Side-chain replacements in a minibinder against a putative pre-16S rRNA nuclease

The target is a bacterial putative pre-16S rRNA nuclease.

Target sequence: MRILGIDYGDKKIGLAFGDSTAHVAVPLEVIRNEGDVTIEALVRRMEEEDIDRVVVGVPLPQGNHSSVQLEKTRKFIATLAHAAPVPVAEEDESFTSVESVRLQQEFNAQADEDALAAMLIVQSYIDQDC

Starting binder sequence: SLKLEIVKKKKEELKKVANKSKDEEMKRDVNVFLDMVFDSFEKGRKTSFRAEIKMGYLKIRKFEAKSPEIAEEALELLEELEEVAQ

Computed backbone of the complex, before any changes:
């Protein structure tokens, strides 16, 4: 299964690829968040790259924190899912482990931080479904 | 095309090197990765190809501690594959 991972942000969106057969995720790039223009570009990427599923990280509440970012992220997901030719899933990024931080340290000199976040989102998703 | 056949040949060479390993995980992981890379190359999926090549380096380096000579040869062939695929 070919997976596109997304770390949503107001100004920047991190992208990663993963393959559930290979059990690996790799950071791809960071793009600007330009609203509907970016949605259309992501949909074209899904078609051009034969993406089977999109996974978007969500900052689910653990304790008492921020529903504003969650609301923005879910609005983005709803818009993307309406336009996308493939399923769009959420992945809870609130539970990123010490292991996820360790992986970021291994890659941080070689990739953008937002693209690394997208990679960790995809890796978490792959690990749960296998 | 000639480029497709050259890339296919490099893929088969790299599979042969990986299959020298007594580590069944290495053999399986590298063979699966190479099939993904070649499929993306053959179908013109440039973004996926680049990302899958990066996965390949990570997959092979995972085995450097246990199989340093095989991993080194495999990394060299992967670099050659990437170069000829341009």
């Amino acid at each position: 299964m070919r997976i596109l991972g997304i770390d949503y942000g107001d100004k920047k969106i991190g992208l990663a690829f993963g393959d559930s057969t290979a059990h690996v995720a790799v950071p791809l790039e960071v793009i600007r968040n330009e609203g509907d223009v970016t949605i259309e570009a992501l949909v074209r990427r899904m078609e051009e790259e034969d993406i089977d599923r999109v996974v978007v990280g969500v900052p689910l509440p653990q304790g008492n924190h921020s529903s504003v970012q969650l609301e923005k992220t879910r609005k983005f997901i709803a818009t993307l899912a309406h336009a996308a030719p493939v399923p769009v899933a959420e992945e809870d990024e609130s539970f990123t482990s010490v292991e996820s931080v360790r992986l970021q340290q291994e890659f941080n000199a070689q990739a953008d931080e937002d693209a690394l976040a997208a990679m960790l989102i995809v890796q978490s998703y792959i690990d749960q479904d296998c | 095309s000639l480029k497709l056949e050259i890339v296919k040949k490099k893929k088969e060479e790299l599979k042969k090197v990986a299959n020298k390993s007594k580590d069944e995980e290495m053999k399986r992981d590298v063979n699966v990765f190479l099939d993904m890379v070649f499929d993306s190359f053959e179908k013109g999926r440039k973004t996926s190809f680049r990302a899958e090549i990066k996965m390949g380096y990570l997959k092979i380096r995972k085995f450097e501690a246990k199989s340093p000579e095989i991993a080194e040869e495999a990394l060299e062939l992967l670099e050659e594959l990437e170069e000829v695929a341009q």

All structures and binding effects here are inferred by computation rather than observed in experiments.

Say we engineer Ser48Asn and Lys54Phe into the binder. Is the prediction a gain, a loss or no real change in binding? A large loss. Binder Ser48, in helix 3, hydrogen-bonds to target Arg2 and Glu49, while Lys54 has no lasting partner. The variant cannot be placed reliably, perhaps because those bonds are disturbed, though either replacement could be responsible. The parent, meaning the best design so far, changes only when a variant beats it.

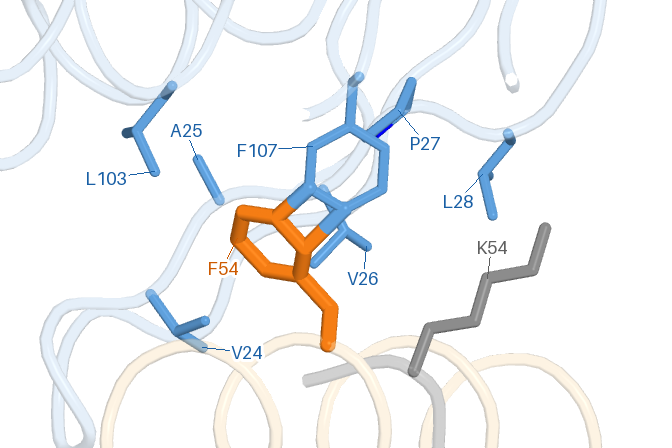
Binder Lys54Phe near target Val26, Pro27 and Phe107, with the old side chain gray, the new one orange and target residues blue. Only one of the repeated predictions is pictured each time, with dashes for its possible hydrogen bonds; the description keeps to bonds found in a majority of the models.

Does Arg45Lys make this a better binder in the prediction? No, a worse one. The binder's Arg45, in a loop, lies against target Arg2 and Glu49 and forms a salt bridge with Asp50. Lysine keeps the charge yet yields no dependable pose, suggesting that arginine's broad guanidinium group matters.

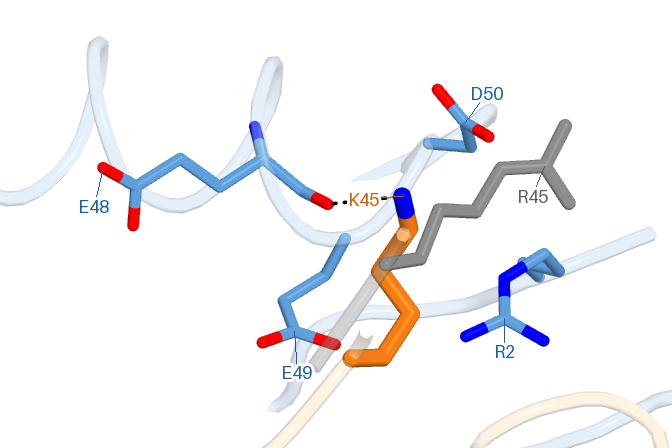
Binder Arg45Lys near target Arg2, Glu49 and Asp50.

Is Thr47Ile predicted to be deleterious to binding? Yes, strongly. In helix 3, binder Thr47 rests on target Leu28 and makes a backbone hydrogen bond to Glu49. With isoleucine, the binder's placement becomes uncertain. The contacts do not explain why.

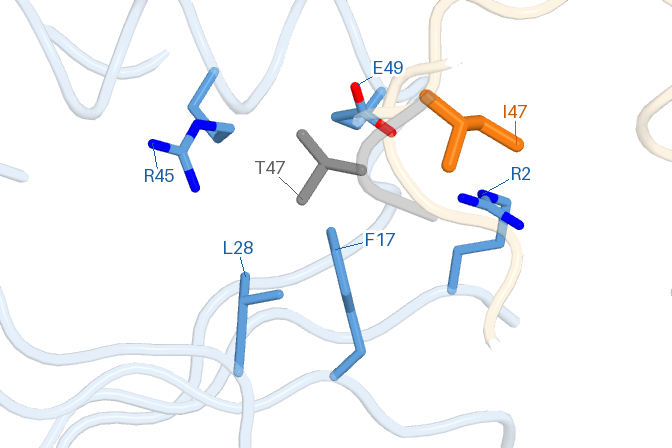
Binder Thr47Ile, superimposed on the parent's pose, near target Leu28 and Glu49.

Suppose Lys46Leu, Thr47Ser and Ala51Ile are present. Would we expect a poorer binder? Yes, a much poorer one. In the parent, Lys46 grazes target Glu49, while Thr47 and Ala51 both meet target Leu28. No trustworthy complex emerges for the variant. Trimming one side chain and enlarging another may spoil the fit around that leucine, but the effects cannot be separated.

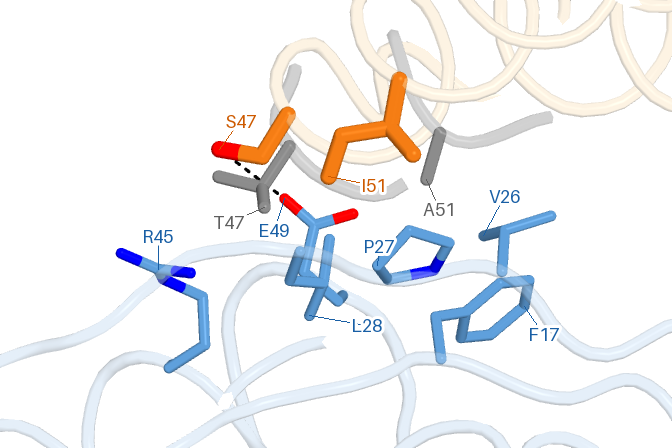
Binder Thr47Ser and Ala51Ile near target Val26, Leu28 and Glu49.

Say we introduce Thr47Arg and Leu58Val. Gain, loss or no real change in predicted binding? A gain, and this variant becomes the parent. Binder Arg47 gives up target Leu28 for a salt bridge with Glu29 and lies along target Arg45, despite their like charges, and Glu49. The backbone hydrogen bond survives. Farther along helix 3, Val58 touches target Glu106 as well as the Phe107 that leucine reaches. Either replacement could contribute.

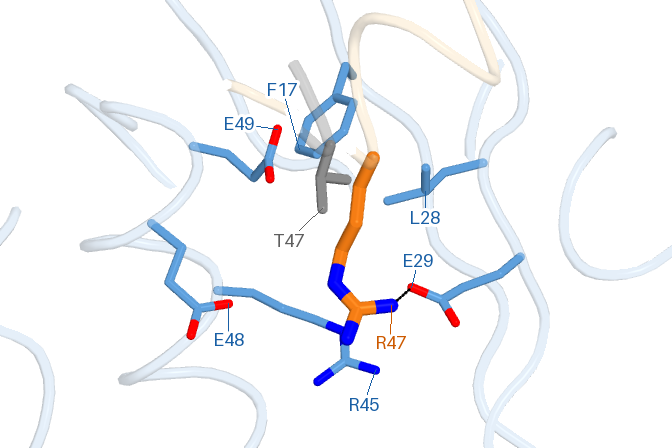
Binder Thr47Arg near target Leu28, Glu29, Arg45 and Glu49.

Do Arg47Thr and Leu81Phe make a better binder in the model? No, a worse one. Threonine regains target Leu28 but forfeits the bridge to Glu29. Binder position 81, in helix 4, has no stable target contact before or after, so the missing charge pair is the likelier cause.

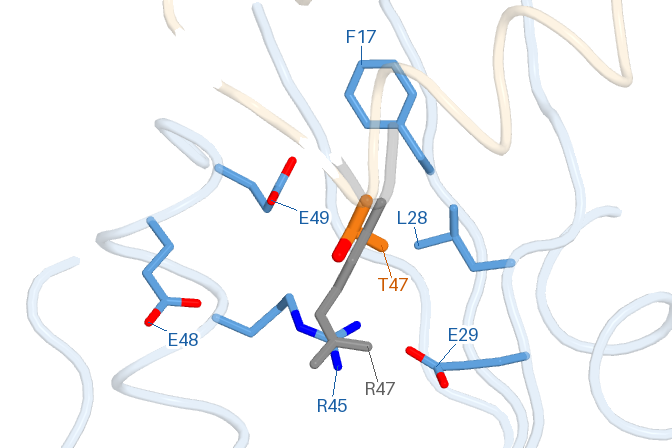
Binder Arg47Thr near target Leu28, Glu29 and Glu49.

Is the combination of Met36Tyr, Ser48Trp and Lys62Asn deleterious to computed binding? Yes, severely. The parent's Met36, in helix 2, touches target Val24, its Ser48 bonds to target Arg2 and Glu49, and its Lys62 pairs with target Glu106. The variant has no convincing bound arrangement. Tryptophan may crowd the serine's site, although the other replacements could also hurt.

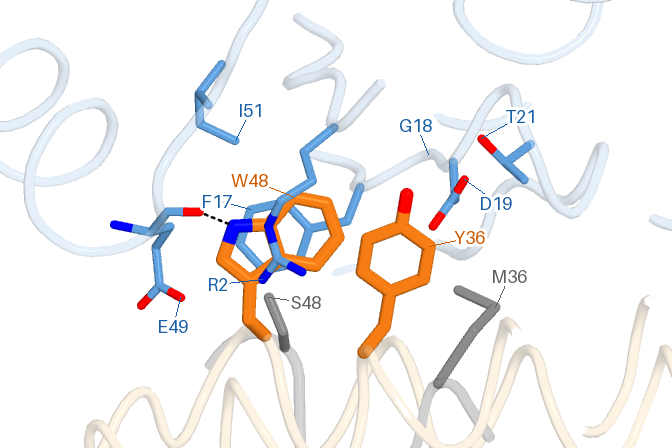
Binder Ser48Trp and Met36Tyr near target Arg2, Phe17, Asp19 and Glu49.

Suppose the binder carries Lys46Gln and Arg47Lys. Is it predicted to bind more poorly? Yes. Binder position 46 only brushes target Glu49 either way. Lys47 still pairs with target Glu29 but lacks arginine's packing and backbone hydrogen bond with Glu49, and binder Met55 loses touch with target Val24. Charge alone appears insufficient.

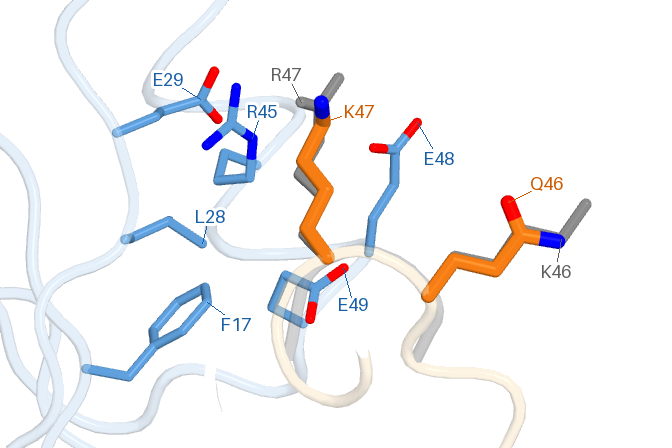
Binder Arg47Lys and Lys46Gln near target Glu29, Arg45 and Glu49.

Say we build in Arg45Tyr and Ser48Tyr. Does modelled binding rise, fall or hold steady? It falls sharply. The parent's residues supply the salt bridge to target Asp50 and hydrogen bonds to Arg2 and Glu49. With the tyrosines, no reliable pose is found. Bulky, uncharged rings probably suit this polar patch poorly.

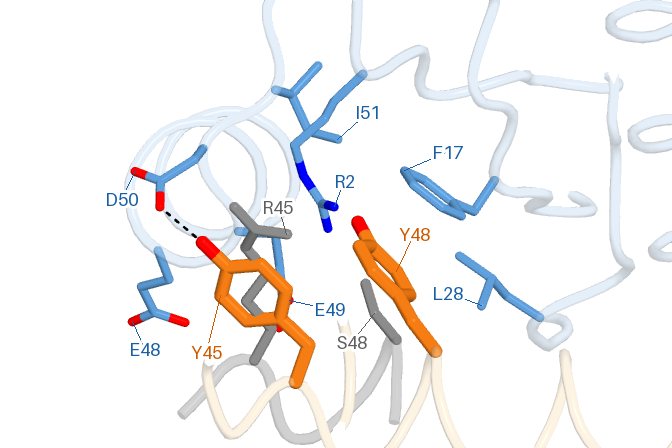
Binder Ser48Tyr and Arg45Tyr near target Arg2, Glu49 and Asp50.

Do Arg47Ile, Phe49Val and Val58Leu improve predicted binding? No, they make it far worse. Binder Ile47 trades the bridge to target Glu29 for contact with Leu28. Binder position 49 still has no steady partner, and position 58 keeps target Glu106 and Phe107. The binder also shifts: its Met36 moves from target Val24 to Asp19, its Glu52 pairs with target Arg2, and its Met55 and Lys59 release target Phe107 and Glu106, respectively. The cost may therefore be spread across the interface.

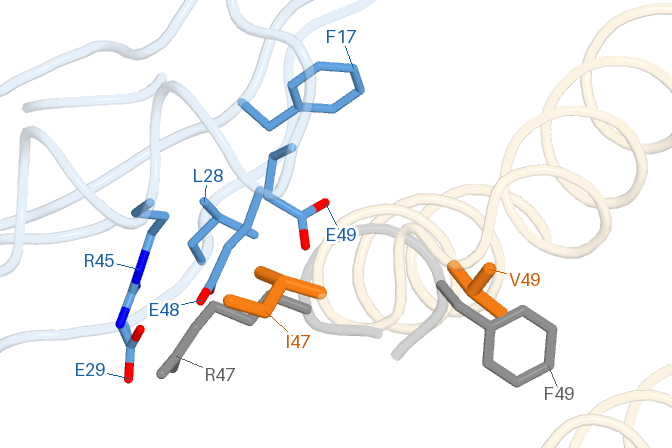
Binder Arg47Ile and Phe49Val near target Leu28, Glu29 and Glu49.

Is Met36Asn expected to be deleterious to binding? Yes, highly. Binder Met36 leans on target Val24, whereas the shorter, polar asparagine hardly reaches Ala22 or Val24. Binder Met55 also loses that valine, although binder Ala51 picks up target Val26. Nonpolar cover around target Val24 seems important.

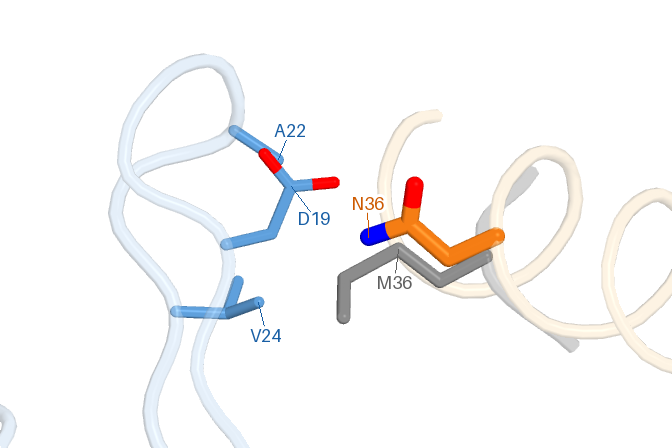
Binder Met36Asn near target Asp19, Ala22 and Val24.

Suppose Arg47Lys and Lys59Ala are made together. Would computed binding be poorer? Yes, it would. Binder Lys47 again keeps target Glu29 while losing Glu49, and alanine at binder position 59 removes a salt bridge from helix 3 to target Glu106. Both losses could matter.

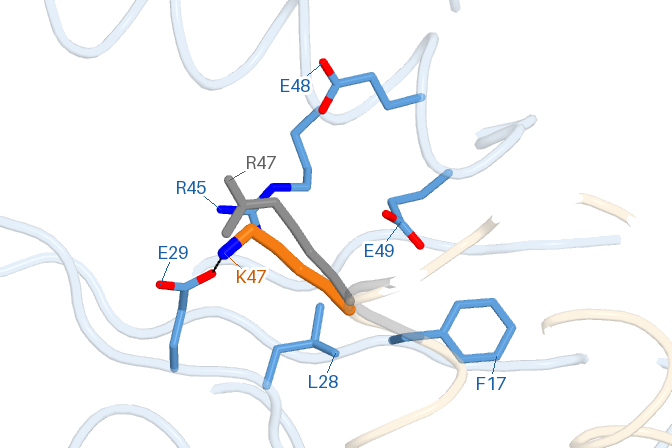
Binder Arg47Lys near target Glu29, Arg45 and Glu49.

Say we combine Arg45Lys, Arg47Lys and Met55Tyr. Is a gain, a loss or no real change predicted? A large loss. The parent's two arginines bridge to target Asp50 and Glu29, and its Met55 nestles among target Val24, Val26 and Phe107. The variant's position on the target is unresolved. Arg45Lys is unfavorable alone in the starting design, so the tyrosine need not be the cause.

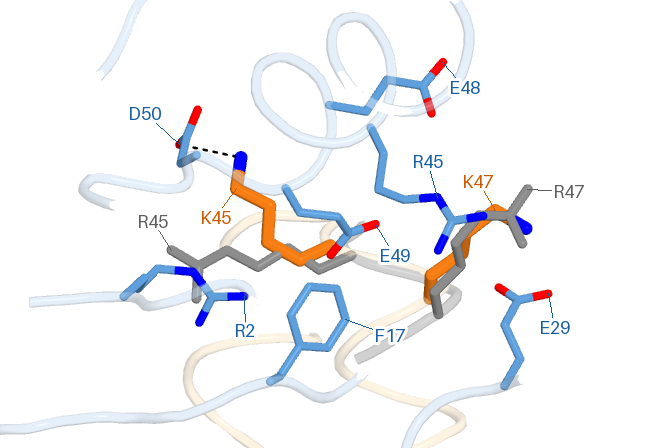
Binder Arg47Lys and Arg45Lys near target Glu29, Glu49 and Asp50.

Do Val32Phe, Met36Tyr and Arg47Tyr give a better predicted binder? No, a much worse one. In helix 2, Phe32 settles against target Ala22, which valine only skims. Binder Tyr36 leaves target Val24 to lie against Phe17 and Asp19, hydrogen-bonding to Arg2 and Asp19. Binder Tyr47 keeps target Glu49 but loses Glu29, and binder Lys59 parts from target Glu106. The new contacts apparently cannot offset those lost.

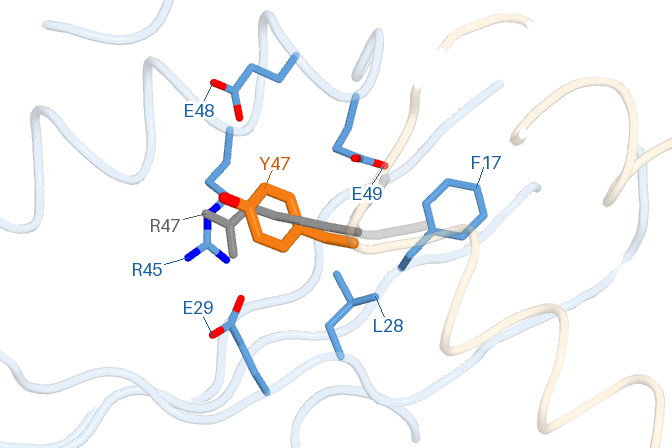
Binder Arg47Tyr near target Glu29, Arg45 and Glu49.

Is Met36Leu deleterious to modelled binding? No, it is advantageous, and it is carried forward. Leucine keeps methionine's contact with target Val24 and adds Asp19 and Ala22. Its branched, nonpolar shape plausibly fits this patch better than flexible methionine, polar asparagine or bulky tyrosine.

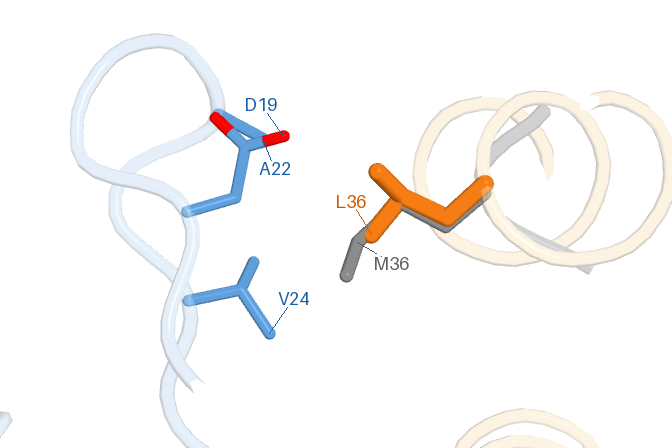
Binder Met36Leu near target Asp19, Ala22 and Val24.

Suppose Ser40Asp, Glu52Asn and Met55Ala are present. Would the prediction be a poorer binder? No, a better one, and all three enter the parent. In helix 2, Asp40 forms a salt bridge with target Arg2, which serine scarcely reaches. Binder position 52 exchanges a faint contact with that arginine for faint ones with target Phe17, Val24 and Val26. Binder Ala55 keeps target Val26 and adds Phe107. Elsewhere, binder Glu25 now pairs with target Arg102, and binder Lys62 gains packing against target Glu106. Better charge pairing may explain the gain, but no replacement is tested alone.

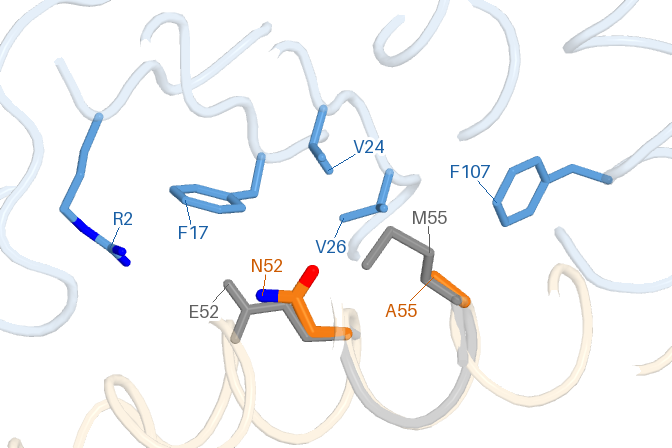
Binder Met55Ala and Glu52Asn near target Phe17, Val24, Val26 and Phe107.

Say we add Lys54Met, Lys62Tyr and Glu79Asp. Gain, loss or no real change in expected binding? A loss. Unlike lysine, binder Met54 engages target Pro27, Phe107 and Gln110. However, binder Tyr62 touches target Glu106 without the former salt bridge, and binder Ala51 loses target Leu28. Position 79, in helix 4, has no lasting contact either way. The losses seem to outweigh the added packing.

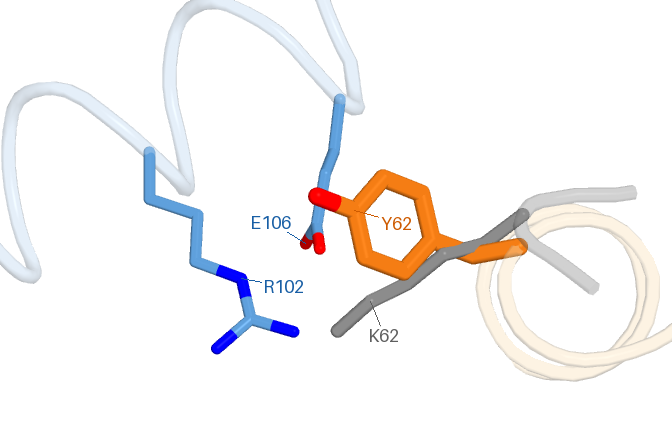
Binder Lys62Tyr near target Arg102 and Glu106.

The best design overall carries Met36Leu, Ser40Asp, Thr47Arg, Glu52Asn, Met55Ala and Leu58Val. It is predicted to bind far better than the starting design, with a confidently modelled interface.

Final binder sequence: SLKLEIVKKKKEELKKVANKSKDEEMKRDVNVFLDLVFDDFEKGRKRSFRANIKAGYVKIRKFEAKSPEIAEEALELLEELEEVAQ

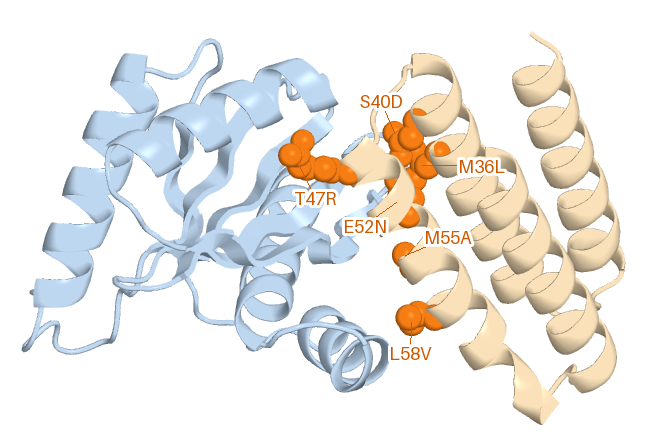
The whole final complex, with the target pale blue, the binder pale orange and side chains that differ from the start as orange spheres.

Against this target, the predictions favor a polar anchor around the start of helix 3. It uses arginine at binder position 45 for target Asp50, arginine at 47 for target Glu29, Glu48 and Glu49, and a small serine at 48 for target Arg2 and Glu49. They also favor modest nonpolar side chains: binder Leu36 on target Ala22 and Val24, binder Ala51 on target Leu28, binder Ala55 on target Val26 and Phe107, and binder Val58 on that same phenylalanine. Complementary charges complete the interface, with binder Asp40 and Glu25 facing target Arg2 and Arg102, and binder Lys59 and Lys62 facing target Glu106.

The clearest things to avoid in the binder, each predicted to hurt on its own, are asparagine at 36, lysine at 45 and isoleucine at 47. Combined replacements also argue, less directly, against larger residues at 48, tyrosine at 36, giving up arginine at 47, and removing the positive charge at 59 or 62.